Designing a nanobody against an ArsR-family regulator

A helical glutamate, lying between a glycine-containing loop and a hydrophobic patch, marks this site on an ArsR-family transcriptional regulator from Thermodesulfobacteriota. The binder is a 113-residue nanobody, numbered sequentially along its chain. All structures and effects on binding described here are computed, not measured.

Target sequence: MGSKETIFLQRPAERQDFVAWADVLKVLAHPSRLMLIEALSGGERCVQDLTDLVGHDMSTVSKHLNLLRESGIVADDKRGKQVYYRLRIPYVLHVFYLLEAIRGADRSHAGQPPSTLRPLKGSGK

Starting nanobody: EVQLVESGGGVVQPGGSLRLSCVASRIDFIFVGFAWYRQTPGNQRDWLATITIFSQKTYADSVKGRFTVSRDNAKNTVYLQMNSLRPEDTALYYCRDGTYNYWGQGTLVTVSS

That glutamate, Glu38, initially hydrogen-bonds with the nanobody's Thr52 and the backbone of its Phe54. The target's Ser41 bonds with the backbones of nanobody Gly33 and Ile53, while the target's Leu93, His94, Phe96 and Tyr97 meet hydrophobic side chains from CDR1 and CDR2. All mutations are in the nanobody, and each mutant is made from and compared with the baseline, the best design so far.

1. Q: What do Gly33Leu in CDR1 and Thr58Ser in CDR2 do? A: They are predicted to diminish binding greatly, and no reliable complex emerges. Gly33 lies backbone to backbone with target Ser41, where a leucine may not fit. Serine keeps the hydroxyl that Thr58 offers target Arg45, so crowding at position 33 seems the likelier cause.

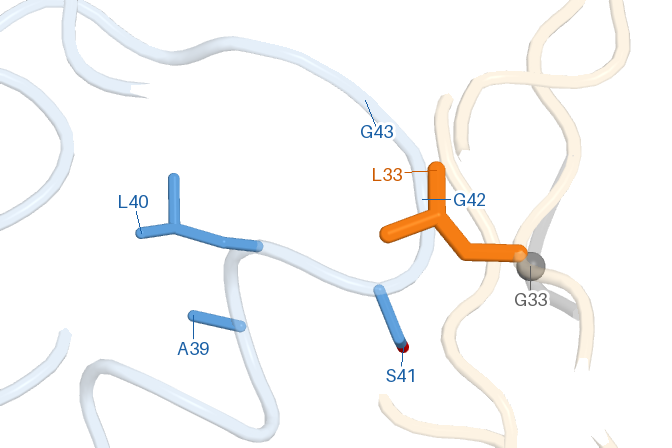
Gly33Leu laid onto the baseline pose near target Ser41 and Gly42, with the old side chain gray, the new one orange and target residues blue. Here and below, any dashes link polar atoms that lie close in one sampled model; the text counts only contacts that most of the models share.

2. Q: How does the CDR2 pair Ile53Gln and Thr58Trp fare? A: It underperforms badly in silico, with no dependable pose. Ile53 rests against target Glu38, Ser41 and Leu93, a partly hydrophobic setting that may suit an amide poorly. Tryptophan adds bulk and removes the hydroxyl that bonds to target Arg45. Either change could be responsible.

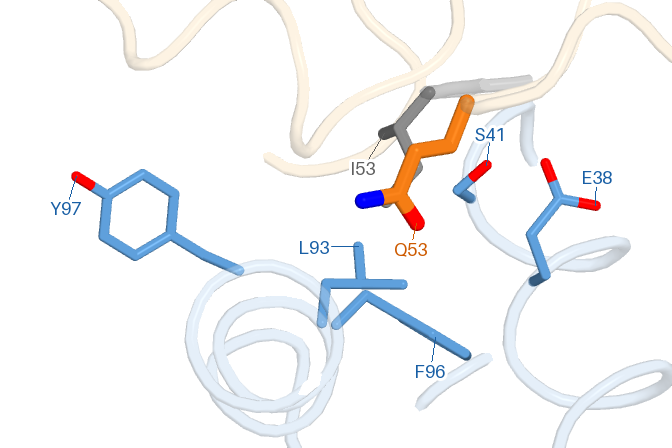
Ile53Gln among target Glu38, Ser41, Leu93 and Phe96.

3. Q: What if two CDR2 threonines change, through Thr52Val and Thr58Asn? A: Predicted binding is sharply reduced, and the binding mode becomes uncertain. Valine has threonine's shape but cannot hydrogen-bond to target Glu38, which may leave that carboxylate short of a partner. Asparagine may also meet target Arg45 less well than Thr58 does.

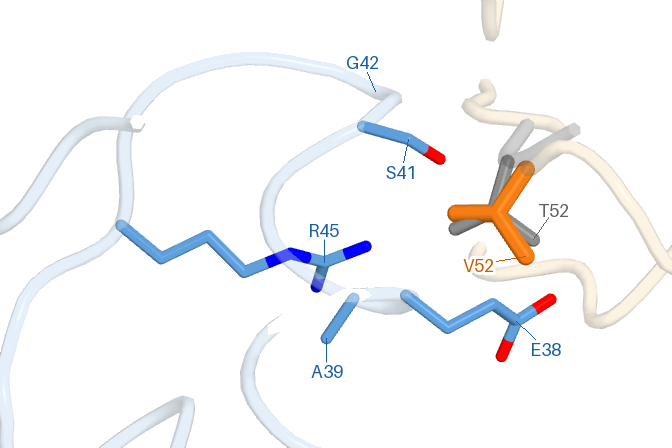
Thr52Val beside target Glu38 and Ala39.

4. Q: What comes of Phe31Ile and Gly33Ala in CDR1? A: The mutant is predicted to bind far more weakly and cannot be placed with confidence. Isoleucine gives up the flat ring that lies against target His94 and Tyr97. Alanine adds only a methyl, but even that may crowd the backbone pairing with target Ser41.

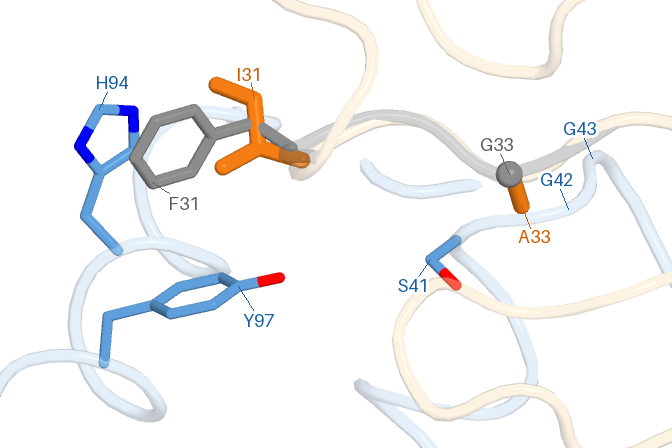
Phe31Ile and Gly33Ala laid onto the baseline pose near target Ser41, His94 and Tyr97.

5. Q: What is the effect of Ile30Arg and Val32Asn in CDR1? A: They are predicted to boost binding, and this mutant becomes the baseline. The mutated residues' own contacts do not explain it: Arg30 loses Ile30's hold on target Tyr97, and Asn32, like the valine, only grazes target Ser41. Elsewhere, nanobody Ile53, Gln56 and Tyr100 now reach target Phe96, Leu53 and Pro90, respectively, while Phe54 leaves target Tyr97 and Thr58 leaves target Leu53. The loops may simply settle differently.

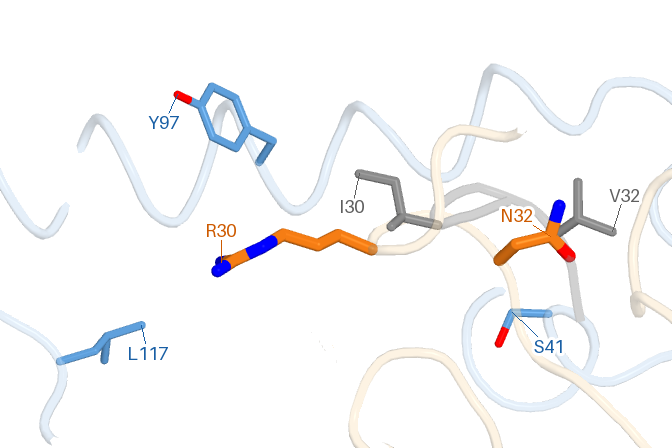
Ile30Arg and Val32Asn with target Ser41, Tyr97 and Leu117.

6. Q: How do Thr50Tyr in CDR2 and Tyr100Arg in CDR3 affect the design? A: They are expected to reduce affinity severely. Thr50 touches target Gly42, whereas tyrosine also reaches Gly43 and Arg45 and hydrogen-bonds to the Glu44 backbone. However, Arg100 abandons target Pro90, and nanobody Ile53 no longer nestles against target Ser41, though Arg30 finds target Tyr97. Aromatic rings stack well on proline, so losing Tyr100 may be costly, or the bulky Tyr50 may displace its neighbors.

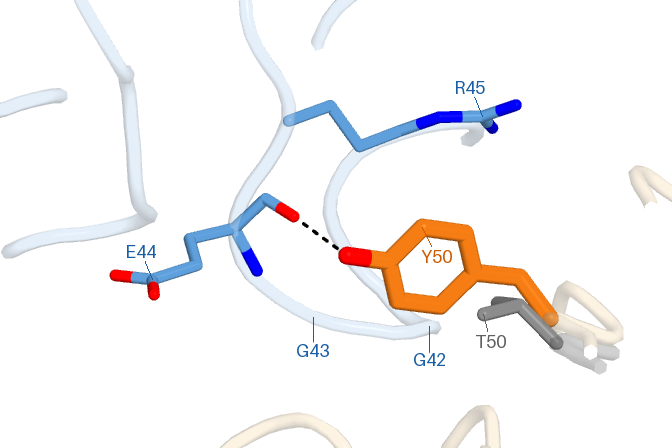
Thr50Tyr alongside target Gly42, Gly43, Glu44 and Arg45.

7. Q: What happens with Thr58Ser in CDR2 and Gly98Ser in CDR3? A: The mutant underperforms in silico. Ser58 preserves the hydrogen bond to target Arg45. Gly98 only skims the target from Leu40 to Gly43, while Ser98 presses on Gly42 and bonds to its backbone. Nanobody Tyr100 meanwhile loses target Pro90, suggesting that the added side chain nudges CDR3 out of place.

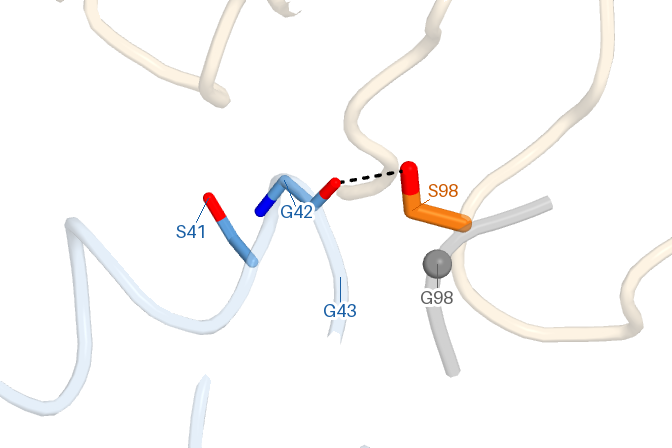
Gly98Ser facing target Ser41, Gly42 and Gly43.

8. Q: What follows from Gly33Ser in CDR1 and Ile53Pro in CDR2? A: Predicted binding is drastically reduced, with no trustworthy pose. Both original residues hydrogen-bond to target Ser41 through their backbones. Serine may crowd that approach, while proline removes a backbone NH, constrains the loop and has less reach toward target Leu93 and Phe96.

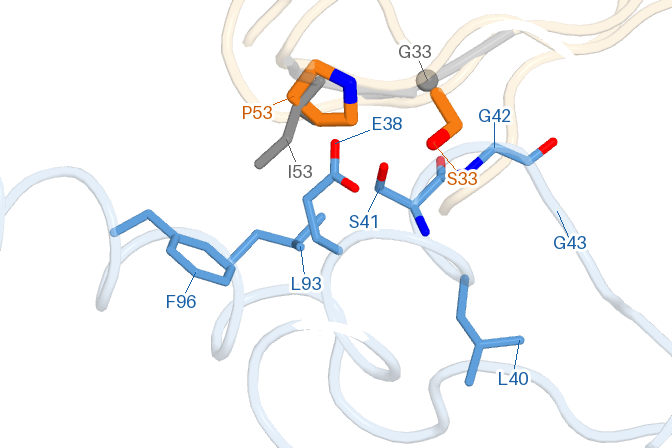
Ile53Pro and Gly33Ser laid onto the baseline pose near target Glu38, Ser41, Leu93 and Phe96.

9. Q: How does Phe31Val in CDR1 perform with Gly98Ala in CDR3? A: This mutant is predicted to bind more weakly. Val31 retains target His94 and Tyr97 and adds Leu93, but offers less surface than a ring. Ala98 leans on target Gly42, and nanobody Arg30 meets target Tyr97. As with Ser98, nanobody Tyr100 parts from target Pro90, so a shifted CDR3 may contribute.

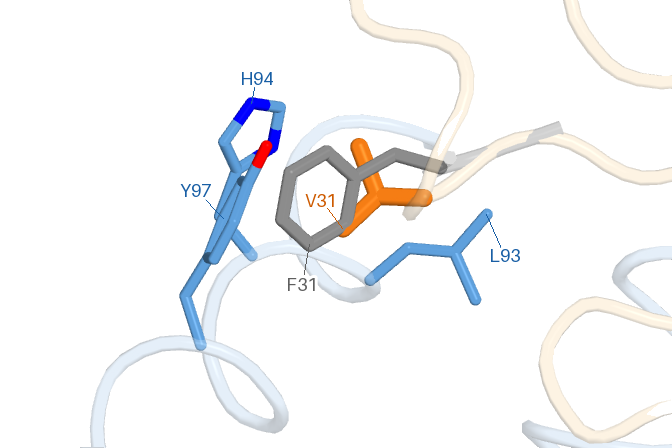
Phe31Val against target Leu93, His94 and Tyr97.

10. Q: What about Phe31Tyr in CDR1 with Thr52Ser in CDR2? A: The pair is expected to reduce affinity. Tyr31 keeps target Tyr97 but loses His94. Ser52 still bonds to target Glu38 yet no longer touches Ala39, plausibly for lack of threonine's methyl. Nanobody Thr58 regains target Leu53, but Tyr100 slips off target Pro90. Even conservative changes appear to loosen the fit.

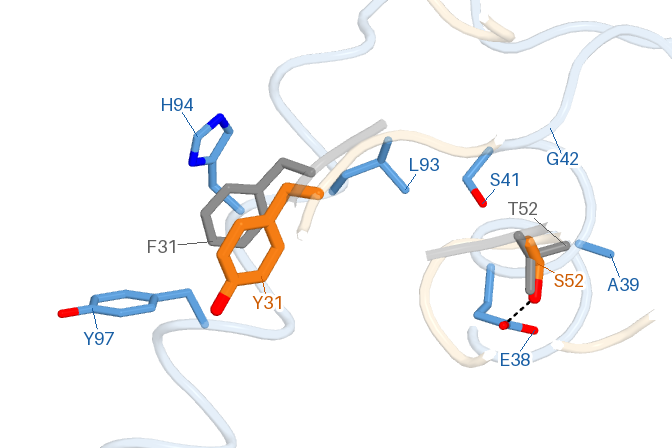
Thr52Ser and Phe31Tyr with target Glu38, Ala39, His94 and Tyr97.

11. Q: What results from Ala35Asn in CDR1 and Gly98Gln in CDR3? A: They are predicted to diminish binding steeply, leaving the complex poorly defined. Ala35 and Gly98 both lie just at the edge of contact with target Gly42. Light contact need not mean spare room, and these larger amides may block a close approach.

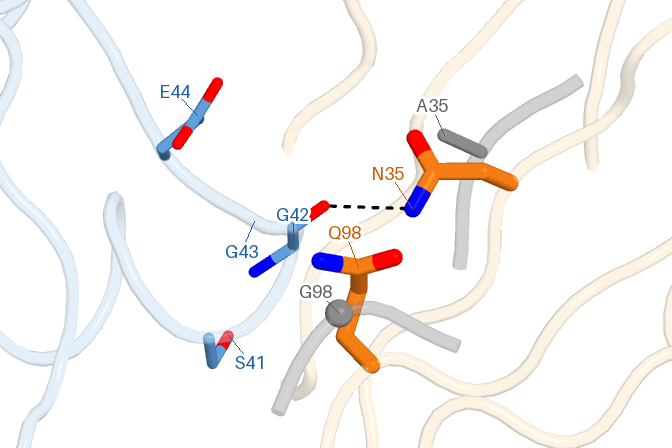
Gly98Gln and Ala35Asn near target Ser41, Gly42, Gly43 and Glu44.

12. Q: Where do Asp28Thr and Ala35Gly in CDR1 leave the design? A: Predicted binding is reduced. Asp28 brushes target His94, whereas threonine makes no lasting contact, and Gly35 remains as marginal to target Gly42 as alanine was. These small differences explain little, though glycine might make the nanobody's strand less stable.

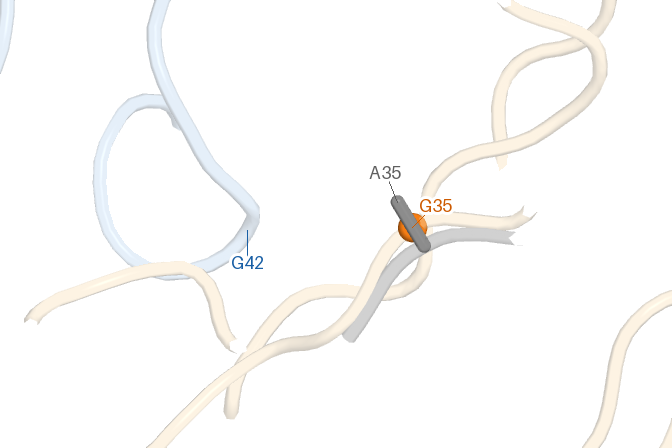
Ala35Gly opposite target Gly42.

13. Q: What do Phe54Asp in CDR2 and Gly98Ser in CDR3 do together? A: The mutant falls far below the baseline in silico and has no convincing pose. Phe54 lies against target Glu38 and Phe96, so aspartate removes an aromatic contact and sets a negative charge beside another. Gly98Ser appeared in mutant 7 without loss of the pose, which points to Asp54 as the likely main cause.

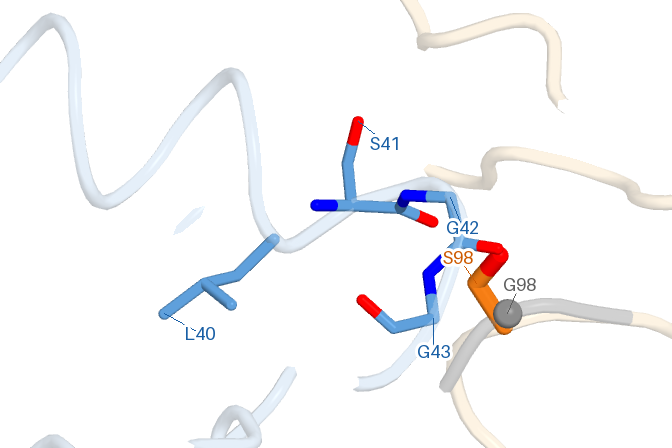
Gly98Ser laid onto the baseline pose near target Leu40, Ser41, Gly42 and Gly43.

14. Q: How do Gln56Arg in CDR2 and Asn101Gly in CDR3 fare? A: They are expected to enhance affinity, and both enter the baseline. Gln56 merely rests on target Leu53, whereas the longer, positively charged arginine forms a salt bridge with target Glu38 and hydrogen-bonds to the backbones of target Met35 and Leu53. Nanobody Thr58 also recovers target Leu53. Position 101 has no stable contact before or after, so arginine is the likelier contributor, though it is not tested alone.

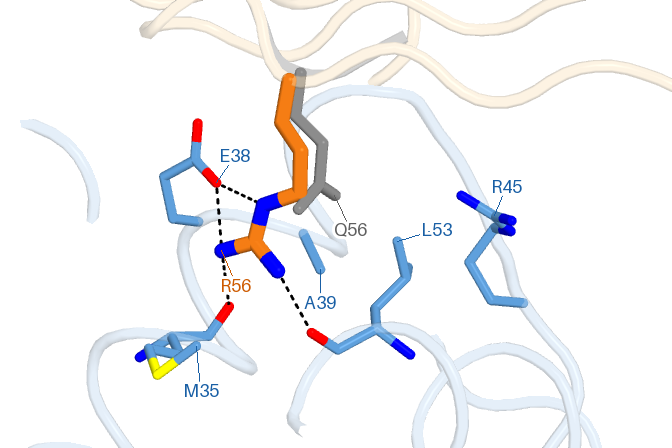
Gln56Arg among target Met35, Glu38 and Leu53.

15. Q: What happens when CDR2 takes Thr50Leu and Thr52Leu? A: The mutant is predicted to bind much more weakly, with no credible placement on the target. Thr50 sits close to target Gly42, where leucine may be too large. Leu52, like Val52 earlier, lacks a hydroxyl for target Glu38, and it may also crowd Ala39.

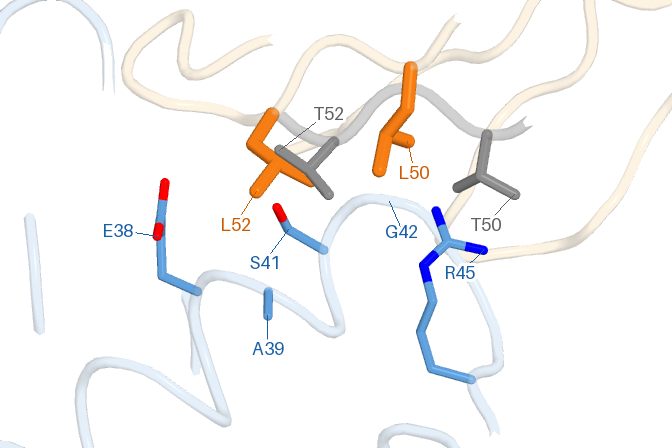
Thr52Leu and Thr50Leu beside target Glu38, Ala39 and Gly42.

16. Q: What is the effect of Ile53Met and Phe54Tyr in CDR2? A: The mutant outperforms the baseline in silico, and both mutations are kept. Flexible Met53 retains target Leu93 and Phe96, and its backbone now bonds to target Glu38 as well as Ser41. Tyr54 preserves phenylalanine's contacts with target Glu38 and Phe96 and adds a hydrogen bond to Glu100. Nanobody Asp28 also bonds to target His94. The gain plausibly comes from adding polar contacts while keeping the hydrophobic ones.

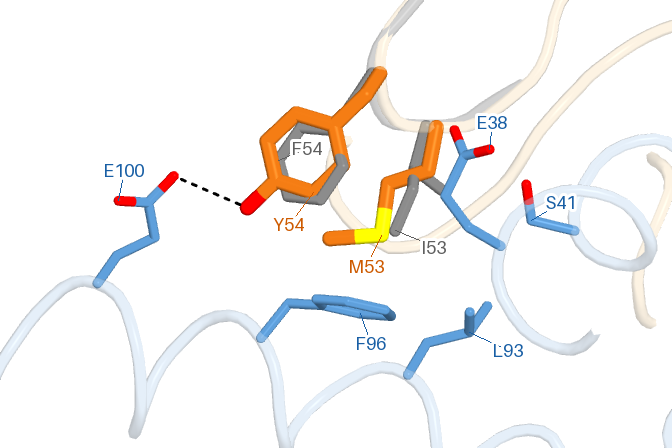
Ile53Met and Phe54Tyr with target Glu38, Ser41, Leu93, Phe96 and Glu100.

The best design overall is mutant 16, which carries Ile30Arg, Val32Asn, Ile53Met, Phe54Tyr, Gln56Arg and Asn101Gly. Its interface is modelled with confidence, and its predicted binding is greatly improved over the start.

Final nanobody: EVQLVESGGGVVQPGGSLRLSCVASRIDFRFNGFAWYRQTPGNQRDWLATITMYSRKTYADSVKGRFTVSRDNAKNTVYLQMNSLRPEDTALYYCRDGTYGYWGQGTLVTVSS

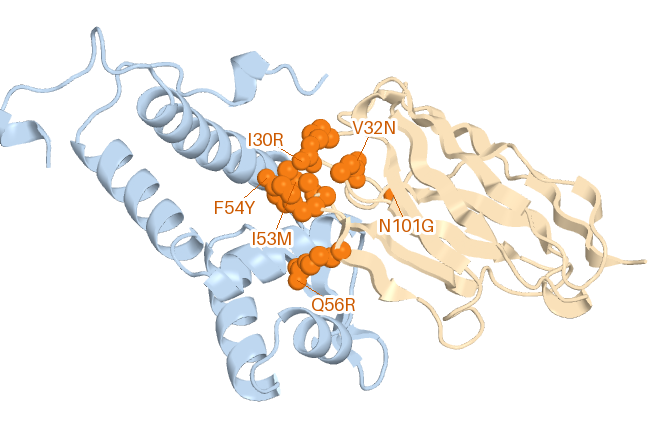
The whole final complex, with the target pale blue, the nanobody pale orange and side chains that differ from the start as orange spheres.

What does this target want from a binder? Because the mutations come in pairs, preferences at single positions remain inferences. The predictions favor a CDR2 built around target Glu38, with a small hydroxyl-bearing residue at nanobody position 52, preferably threonine, arginine at 56, and backbone hydrogen bonds from 53 and 54. They favor methionine at 53 against target Leu93 and Phe96, tyrosine at 54 reaching target Glu100, and a hydroxyl at 58 for target Arg45. On the flanks, nanobody Phe31 suits target His94 and Tyr97, and nanobody Tyr100 suits target Pro90.

Facing target Ser41 and Gly42, the predictions favor small residues: the nanobody's Gly33, Ala35, Thr50 and Gly98. They disfavor added bulk there, even when it makes new contacts, along with a purely hydrophobic residue at 52, glutamine or proline at 53, and a negative charge at 54.